# Side chains at the interface of a minibinder and a methyltransferase

The target is methylated-DNA--[protein]-cysteine S-methyltransferase from Bacillaceae.

Target sequence: MNTFYRNVKVPVFGNVYLISTEKGLSHILVSKSEFAQFQLRHYVQEGDAESWAAKAEQELLDYFAGNRTNFEVPLDIMTGTPFQRQVWAVLSTIPYGEVWSYADVARAINNPKAVRAVGQANRANPIPVIVPCHRVIGKSGKLTGYAGKQIGLKEELLQLEGMNAQNGMLIRG

Starting binder sequence: MSKEEREDLLHEIYNAAMRYLKKKIQSAKNKEERQMYYQILIRFVRLFTRMQEEIDRREEEEESED

The two are predicted to dock like this:
Amino acid sequence: MNTFYRNVKVPVFGNVYLISTEKGLSHILVSKSEFAQFQLRHYVQEGDAESWAAKAEQELLDYFAGNRTNFEVPLDIMTGTPFQRQVWAVLSTIPYGEVWSYADVARAINNPKAVRAVGQANRANPIPVIVPCHRVIGKSGKLTGYAGKQIGLKEELLQLEGMNAQNGMLIRG
Amino acid sequence: MSKEEREDLLHEIYNAAMRYLKKKIQSAKNKEERQMYYQILIRFVRLFTRMQEEIDRREEEEESED
Repeated sequence: MNTFYRNVKVPVFGNVYLISTEKGLSHILVSKSEFAQFQLRHYVQEGDAESWAAKAEQELLDYFAGNRTNFEVPLDIMTGTPFQRQVWAVLSTIPYGEVWSYADVARAINNPKAVRAVGQANRANPIPVIVPCHRVIGKSGKLTGYAGKQIGLKEELLQLEGMNAQNGMLIRG
Repeated sequence: MSKEEREDLLHEIYNAAMRYLKKKIQSAKNKEERQMYYQILIRFVRLFTRMQEEIDRREEEEESED
């Protein structure tokens, strides 16, 4: 299986690295360090215009420009436990401009007691933005609990989607 | 059909089913219908995962015979 990448600069994140296989997009790496570590473990070559990484690049640019609310690029998620894959599948159903609580996700996977594990799976998402982990927040409107390392990024993504997110909170009105 | 062709077909079916289920979930008329589609989604993700593992397992067996 061949692996392809595209490096693209986007708002909020700066440089990101889109990794695809012949079957679909597998990763969005959000730092040069993450990409370097990926290159140590995998042979990856720059994708041409026909690669899924190039399609994802265009869709992501359209998203950040405010011209796209849904992604069509196929995904090829090759990692994660069965539980994590179920969480990520549910995340992908949350519409643009909407938010869910971690408990909502736990209920949707028919495991309502697994709220903390859902949060951990949400943080382990290999394809941020396109698999919309930023659309999951605390039940009180808090953008983060223990896994708050991405509060600023979540705020900016939610603001892009038309929501009033600031100071670590989603604010109605 | 080769193993690669089977994996490609499996991924095509998976992505098509996920697009369909996403659409049904987003257009569900009530909470009960939405929950039903989530249960279908979760069962499908489990099935796909198991099928991929089976393909990988058989590939390992065939590689070990030489």

All structures and binding outcomes here are computational estimates, and none has been measured.

## Along the binder's first helix

What happens if we change the binder's glutamate 7 to lysine?

Prediction: Computed binding goes up. Glu7 forms a salt bridge with the target's Lys23, which the new lysine only grazes, so the contacts do not explain the gain. This mutant becomes the current lead, the design on which mutations are made until another outperforms it.

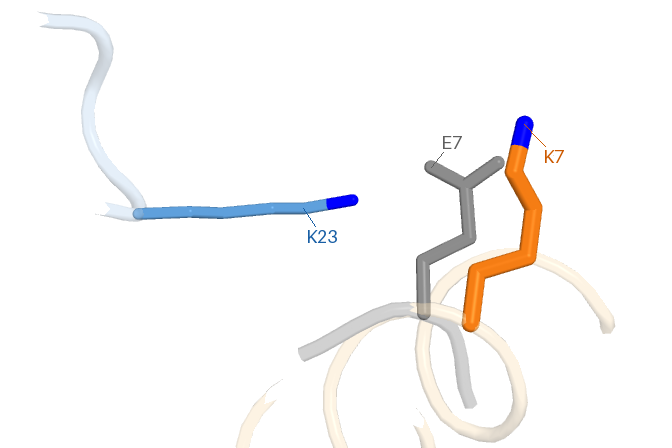
Glutamate 7 to lysine beside the target's Lys23, with the old side chain gray, the new one orange and the target blue. Throughout, dashed lines are the polar contacts of just the one model drawn; a bond that most other predictions lack is treated as absent in the text.

How does histidine 11 to arginine fare?

Prediction: It underperforms in silico. His11 rests against the target's Lys23 and Asp76 and hydrogen-bonds to the latter. Arginine keeps the Lys23 contact and makes a salt bridge with Asp76, but the binder's Asn15 leaves the target's Pro74. The longer side chain may disturb the neighboring fit, and we keep histidine.

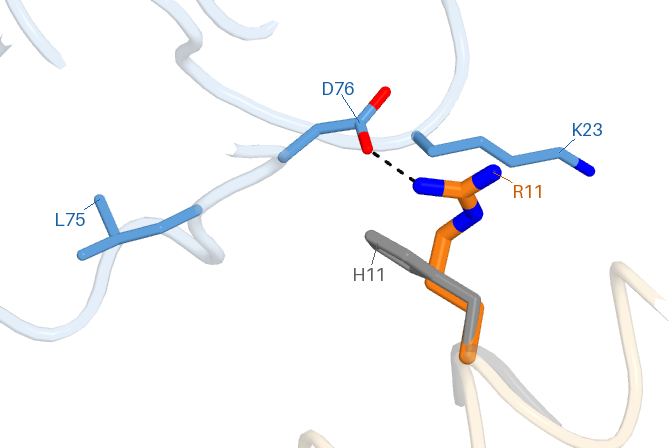
Histidine 11 to arginine, with the target's Lys23, Leu75 and Asp76.

What about isoleucine 25 to phenylalanine?

Prediction: The mutant is far less likely to bind, by the model. Ile25 lies against the target's Thr93, whereas with phenylalanine the binder cannot be placed reliably. Perhaps the ring is too bulky here. Isoleucine stays.

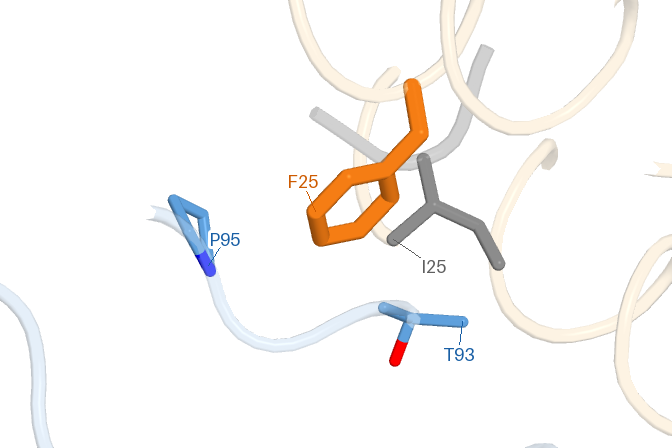
Isoleucine 25 to phenylalanine, near the target's Thr93 and Pro95.

What follows from changing aspartate 8 to glutamate?

Prediction: Computed binding is about the same. Aspartate just brushes the target's Lys23, and glutamate, a longer version of the same acid, finds no lasting partner. The current lead stands.

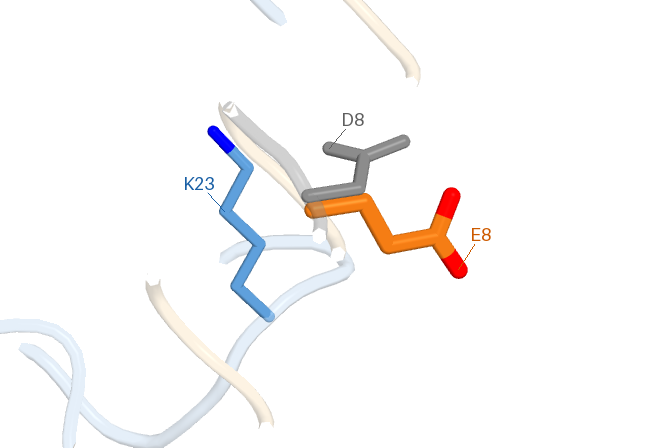
Aspartate 8 to glutamate, beside the target's Lys23.

## Across the face of both helices

On the binder's second helix, what does valine 45 to tryptophan do?

Prediction: The modelled interface deteriorates sharply. Valine sits against Arg85 and Gln86 on a target helix. With tryptophan, no dependable arrangement of the complex emerges, suggesting too little room for its large ring system. Valine remains.

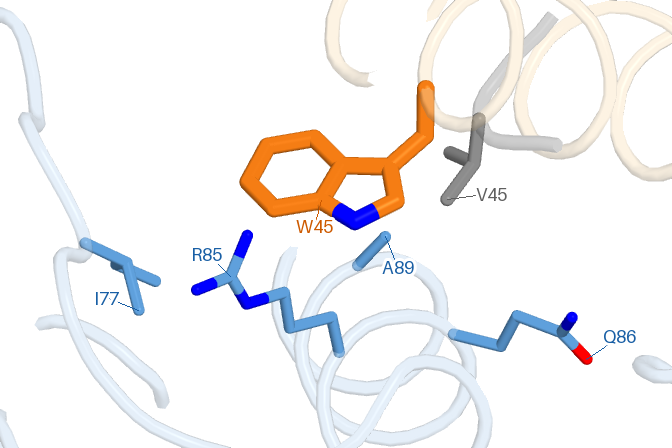
Valine 45 to tryptophan, with the target's Ile77, Arg85, Gln86 and Ala89.

Suppose we change aspartate 8 to leucine?

Prediction: Computed binding goes up greatly. Where aspartate hardly meets the target's Lys23, leucine settles against it. Lysine has a long hydrocarbon stem beneath its charge, which may suit a nonpolar neighbor. Leu8 joins Lys7 in the current lead.

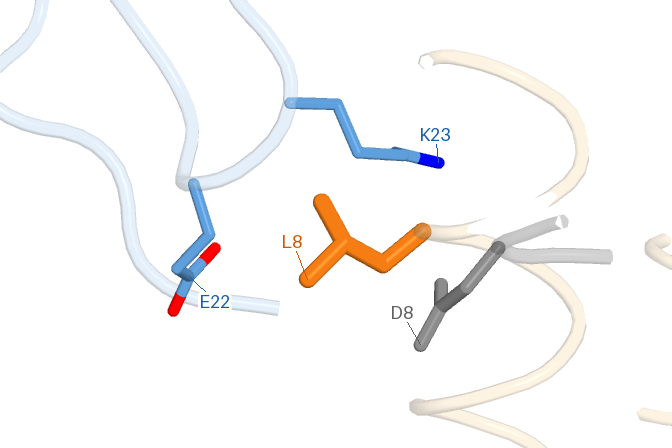
Aspartate 8 to leucine, near the target's Glu22 and Lys23.

What would you expect from valine 45 to alanine?

Prediction: This is expected to hurt badly. Alanine loses valine's hold on the target's Arg85 and Gln86. The binder's Ile42 gains contact with the target's Val90, but binder Gln26 loses its hydrogen bond to the backbone of target Thr93. A methyl group seems too small to fill the site, so valine stays.

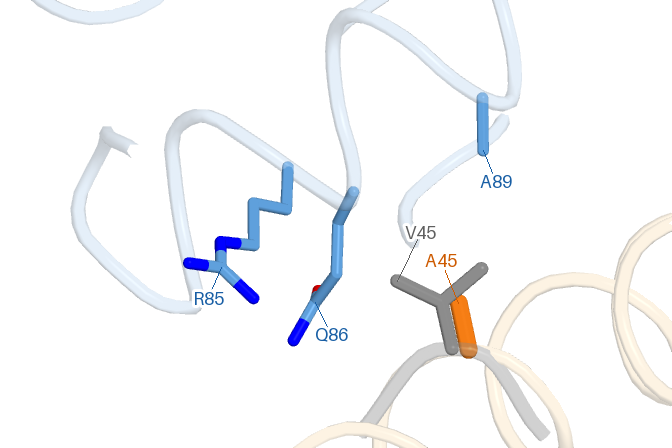
Valine 45 to alanine, with the target's Arg85, Gln86 and Ala89.

And asparagine 15 to proline?

Prediction: Computed binding drops steeply. Asn15 touches the target's Pro74 and hydrogen-bonds to its Leu75 backbone; proline does neither and probably distorts the first helix. Binder Leu8 and His11 also lose their packing against target Lys23 and Asp76, respectively. New hydrogen bonds from binder Lys22 to the target's Ser92 backbone and from binder Arg46 to target Gln86 do not compensate. We keep asparagine.

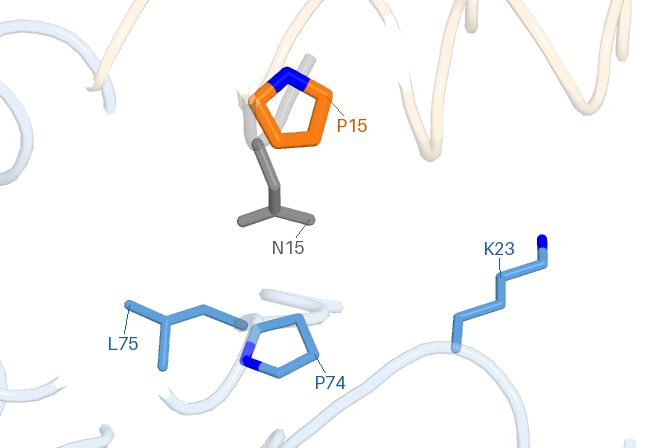
Asparagine 15 to proline, near the target's Lys23, Pro74 and Leu75.

Where does leucine 41 to alanine take us?

Prediction: The mutant underperforms by a wide margin in silico. Leucine covers the target's nonpolar Ala89 and Val90, and with alanine the binder's placement becomes uncertain. Trimming the side chain plausibly removes a hydrophobic support. Leucine is retained.

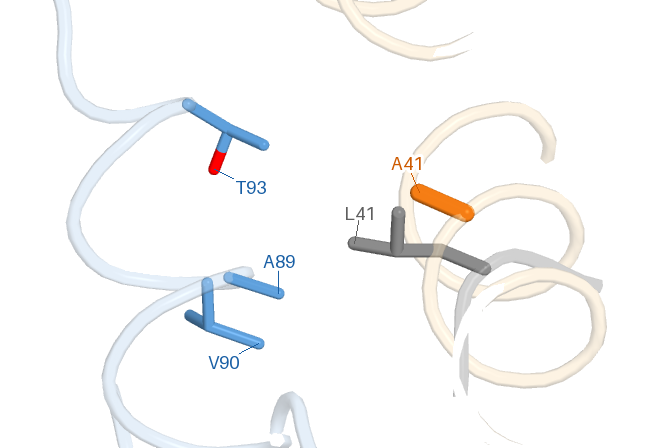
Leucine 41 to alanine, with the target's Ala89, Val90 and Thr93.

How does leucine 8 to isoleucine compare?

Prediction: The two are roughly level in silico, and Leu8 stays. Isoleucine only skims the target's Glu22 and Lys23, without leucine's closer fit against Lys23. The earlier gain may therefore owe more to replacing an acid with a nonpolar residue than to exact packing.

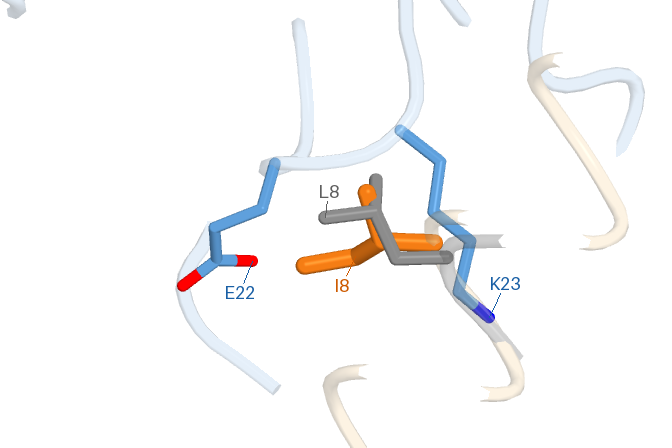
Leucine 8 to isoleucine, beside the target's Glu22 and Lys23.

What if we change histidine 11 to glutamate?

Prediction: Binding becomes much less likely, by the model. Histidine hydrogen-bonds to the target's Asp76, while the glutamate mutant yields no trustworthy docked structure. Repulsion between the two acids is a reasonable guess, though arginine suggests that charge is not all that matters here. His11 remains.

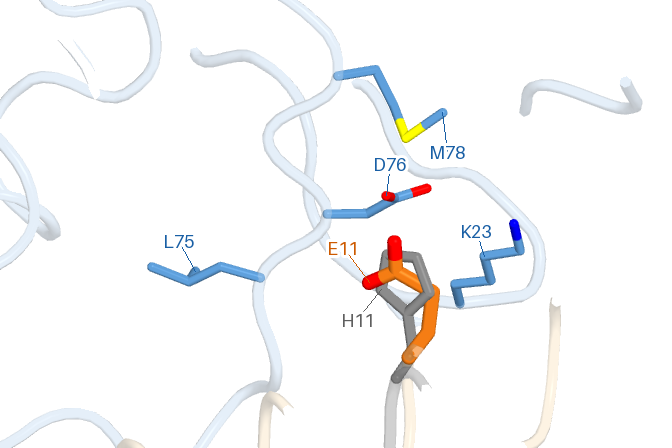
Histidine 11 to glutamate, with the target's Lys23, Leu75, Asp76 and Met78.

What comes of leucine 41 to phenylalanine?

Prediction: The modelled interface deteriorates severely. The ring keeps the target's Ala89 but trades Val90 for Thr93. The binder's Asn15 and Gln26 lose their hydrogen bonds to the target backbone, and binder Ile25 leaves Thr93, despite added contacts from binder Val45 and Arg46. Taken with alanine, this suggests a site sized for leucine, which we keep.

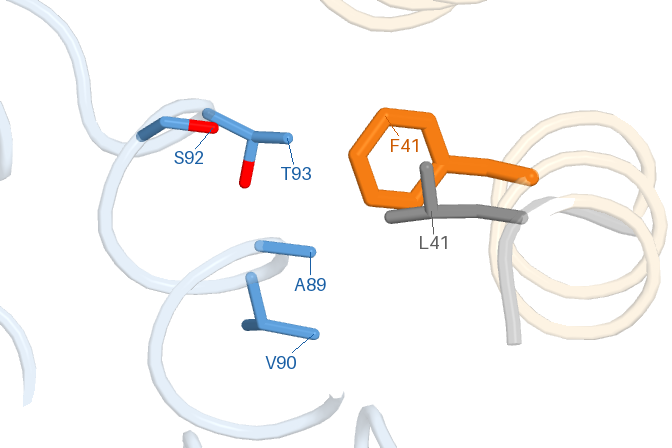
Leucine 41 to phenylalanine, with the target's Ala89, Val90, Ser92 and Thr93.

How about asparagine 15 to histidine?

Prediction: Computed binding hardly moves. Histidine still meets the target's Pro74 and hydrogen-bonds to the target backbone at Glu72 instead of Leu75. Unlike proline, it appears to offer an equivalent grip on this loop. The current lead keeps asparagine.

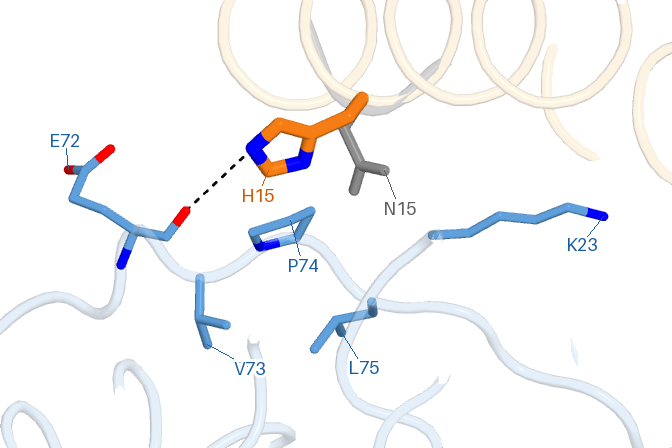
Asparagine 15 to histidine, near the target's Glu72, Pro74 and Leu75.

## The second helix and the middle of the first

What does threonine 49 to leucine do?

Prediction: The modelled interface improves. Threonine contacts the target's Arg85, and leucine reaches Pro82 as well, while the backbone of binder Ile42 gains a hydrogen bond to target Gln86. A longer nonpolar side chain probably covers the proline ring and arginine stem better. Leu49 is carried into the current lead.

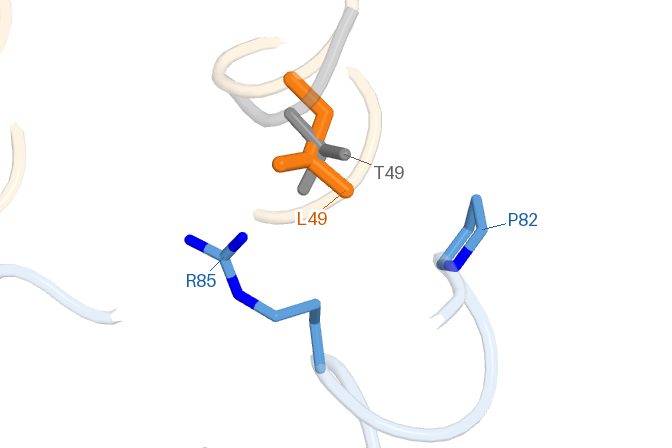
Threonine 49 to leucine, beside the target's Pro82 and Arg85.

Suppose we change methionine 18 to tryptophan?

Prediction: The mutation is expected to hurt. Methionine lightly touches the target's Ala89, whereas tryptophan leans on Ser92. Binder Asn15 loses its contacts with target Pro74 and Leu75, and binder Lys22 its hydrogen bond to target Asn70. The bulk may push the first helix away from that loop, so methionine stays.

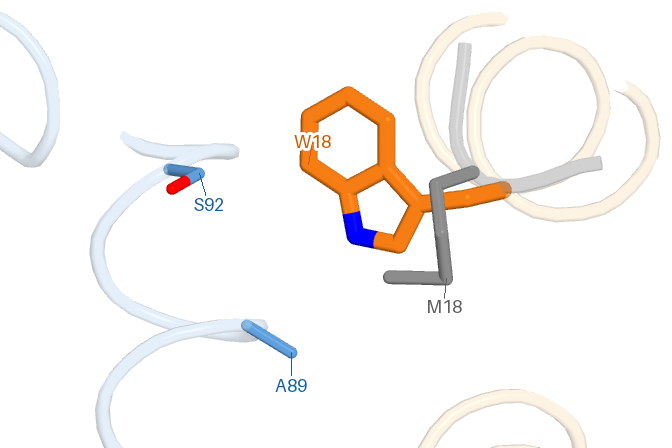
Methionine 18 to tryptophan, with the target's Ala89 and Ser92.

What would you expect from arginine 34 to lysine?

Prediction: The mutant is about as likely to bind, by the model. Neither side chain engages the target consistently, and binder Lys22 loses its hydrogen bond to target Asn70 at no evident cost. Arginine is kept.

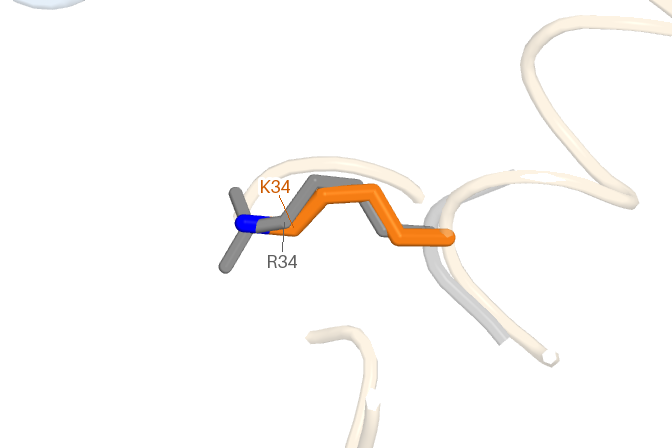
Arginine 34 to lysine, with no target residue near enough to draw.

And glutamine 35 to lysine?

Prediction: Computed binding is essentially unchanged. Glutamine makes only glancing contact with the target's Arg107 and Ala108, and lysine makes none that persists, so there seems little to lose. The mutation is not carried forward.

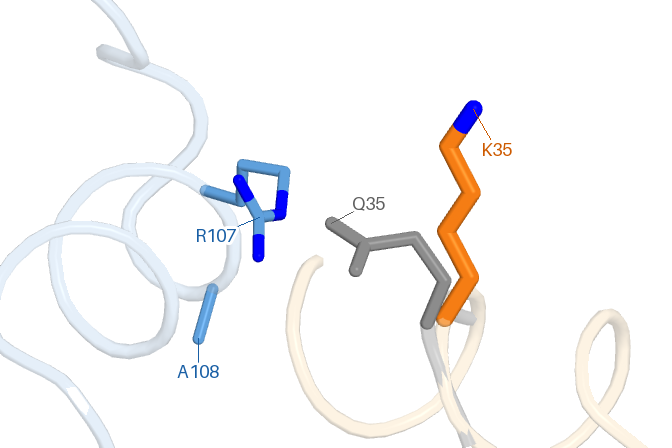
Glutamine 35 to lysine, near the target's Arg107 and Ala108.

How does valine 45 to proline fare?

Prediction: Computed binding goes down. Proline preserves valine's contacts with the target's Arg85 and Gln86. Elsewhere, binder Leu41 gains contact with target Val90, and binder Lys22 loses its bond to target Asn70. These shifts explain little; the cost may lie in helix strain, since proline lacks a backbone amide hydrogen. Valine stays.

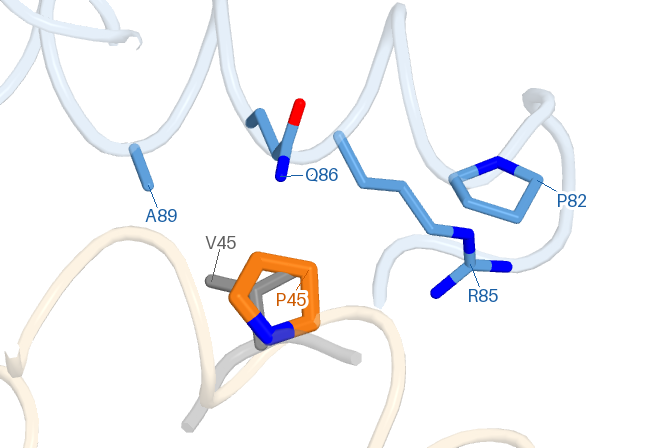
Valine 45 to proline, with the target's Pro82, Arg85, Gln86 and Ala89.

What happens with tyrosine 38 to leucine?

Prediction: The mutant roughly matches the current lead in silico. Tyrosine spans the target's Val90, Thr93, Trp100 and Ala108 and hydrogen-bonds to Thr93, while leucine retains only Trp100. Binder Gln39 gains a hydrogen bond to target Asn110, but binder Lys22 and Ile42 lose theirs. The contacts leave this tolerance unexplained, and tyrosine remains.

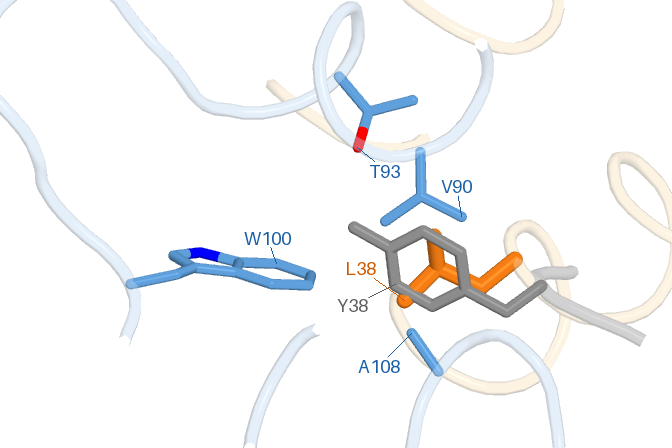
Tyrosine 38 to leucine, with the target's Val90, Thr93, Trp100 and Ala108.

## The whole interface

The best design combines glutamate 7 to lysine, aspartate 8 to leucine and threonine 49 to leucine. It far outperforms the starting binder in silico, and its interface is predicted with confidence.

Final binder sequence: MSKEERKLLLHEIYNAAMRYLKKKIQSAKNKEERQMYYQILIRFVRLFLRMQEEIDRREEEEESED

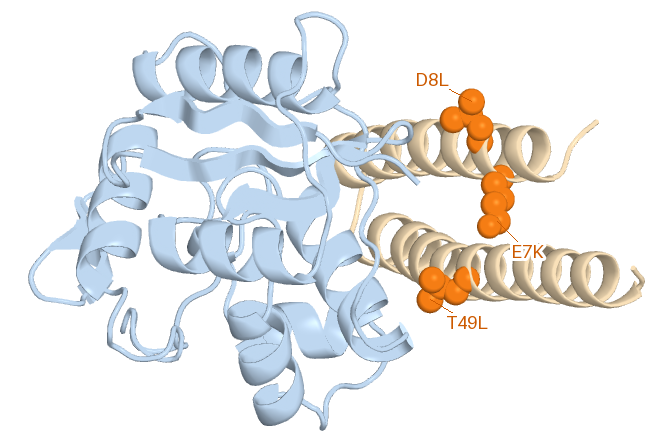
The final complex, with the target pale blue, the binder pale orange and side chains that differ from the start as orange spheres.

So what does this target want from a binder? On the first helix, the predictions favor leucine or isoleucine over an acid at position 8, beside the target's Lys23, and lysine over glutamate at 7. They favor histidine at 11, facing the target's Asp76, and asparagine or histidine at 15 to hydrogen-bond with the target's loop backbone. Farther along, the binder's Ile25 and Gln26 meet the target's Thr93, though Gln26 itself is untested.

On the second helix, the predictions favor aliphatic side chains of matched size: leucine at 41 against the target's Ala89, valine at 45 against its Arg85 and Gln86, and leucine at 49 reaching its Pro82. Position 38 accepts tyrosine or leucine, and 34 and 35 tolerate lysine.

The predictions argue against large aromatic residues at binder positions 18, 25, 41 and 45, alanine at 41 or 45, proline at 15 or 45, and arginine or glutamate at 11.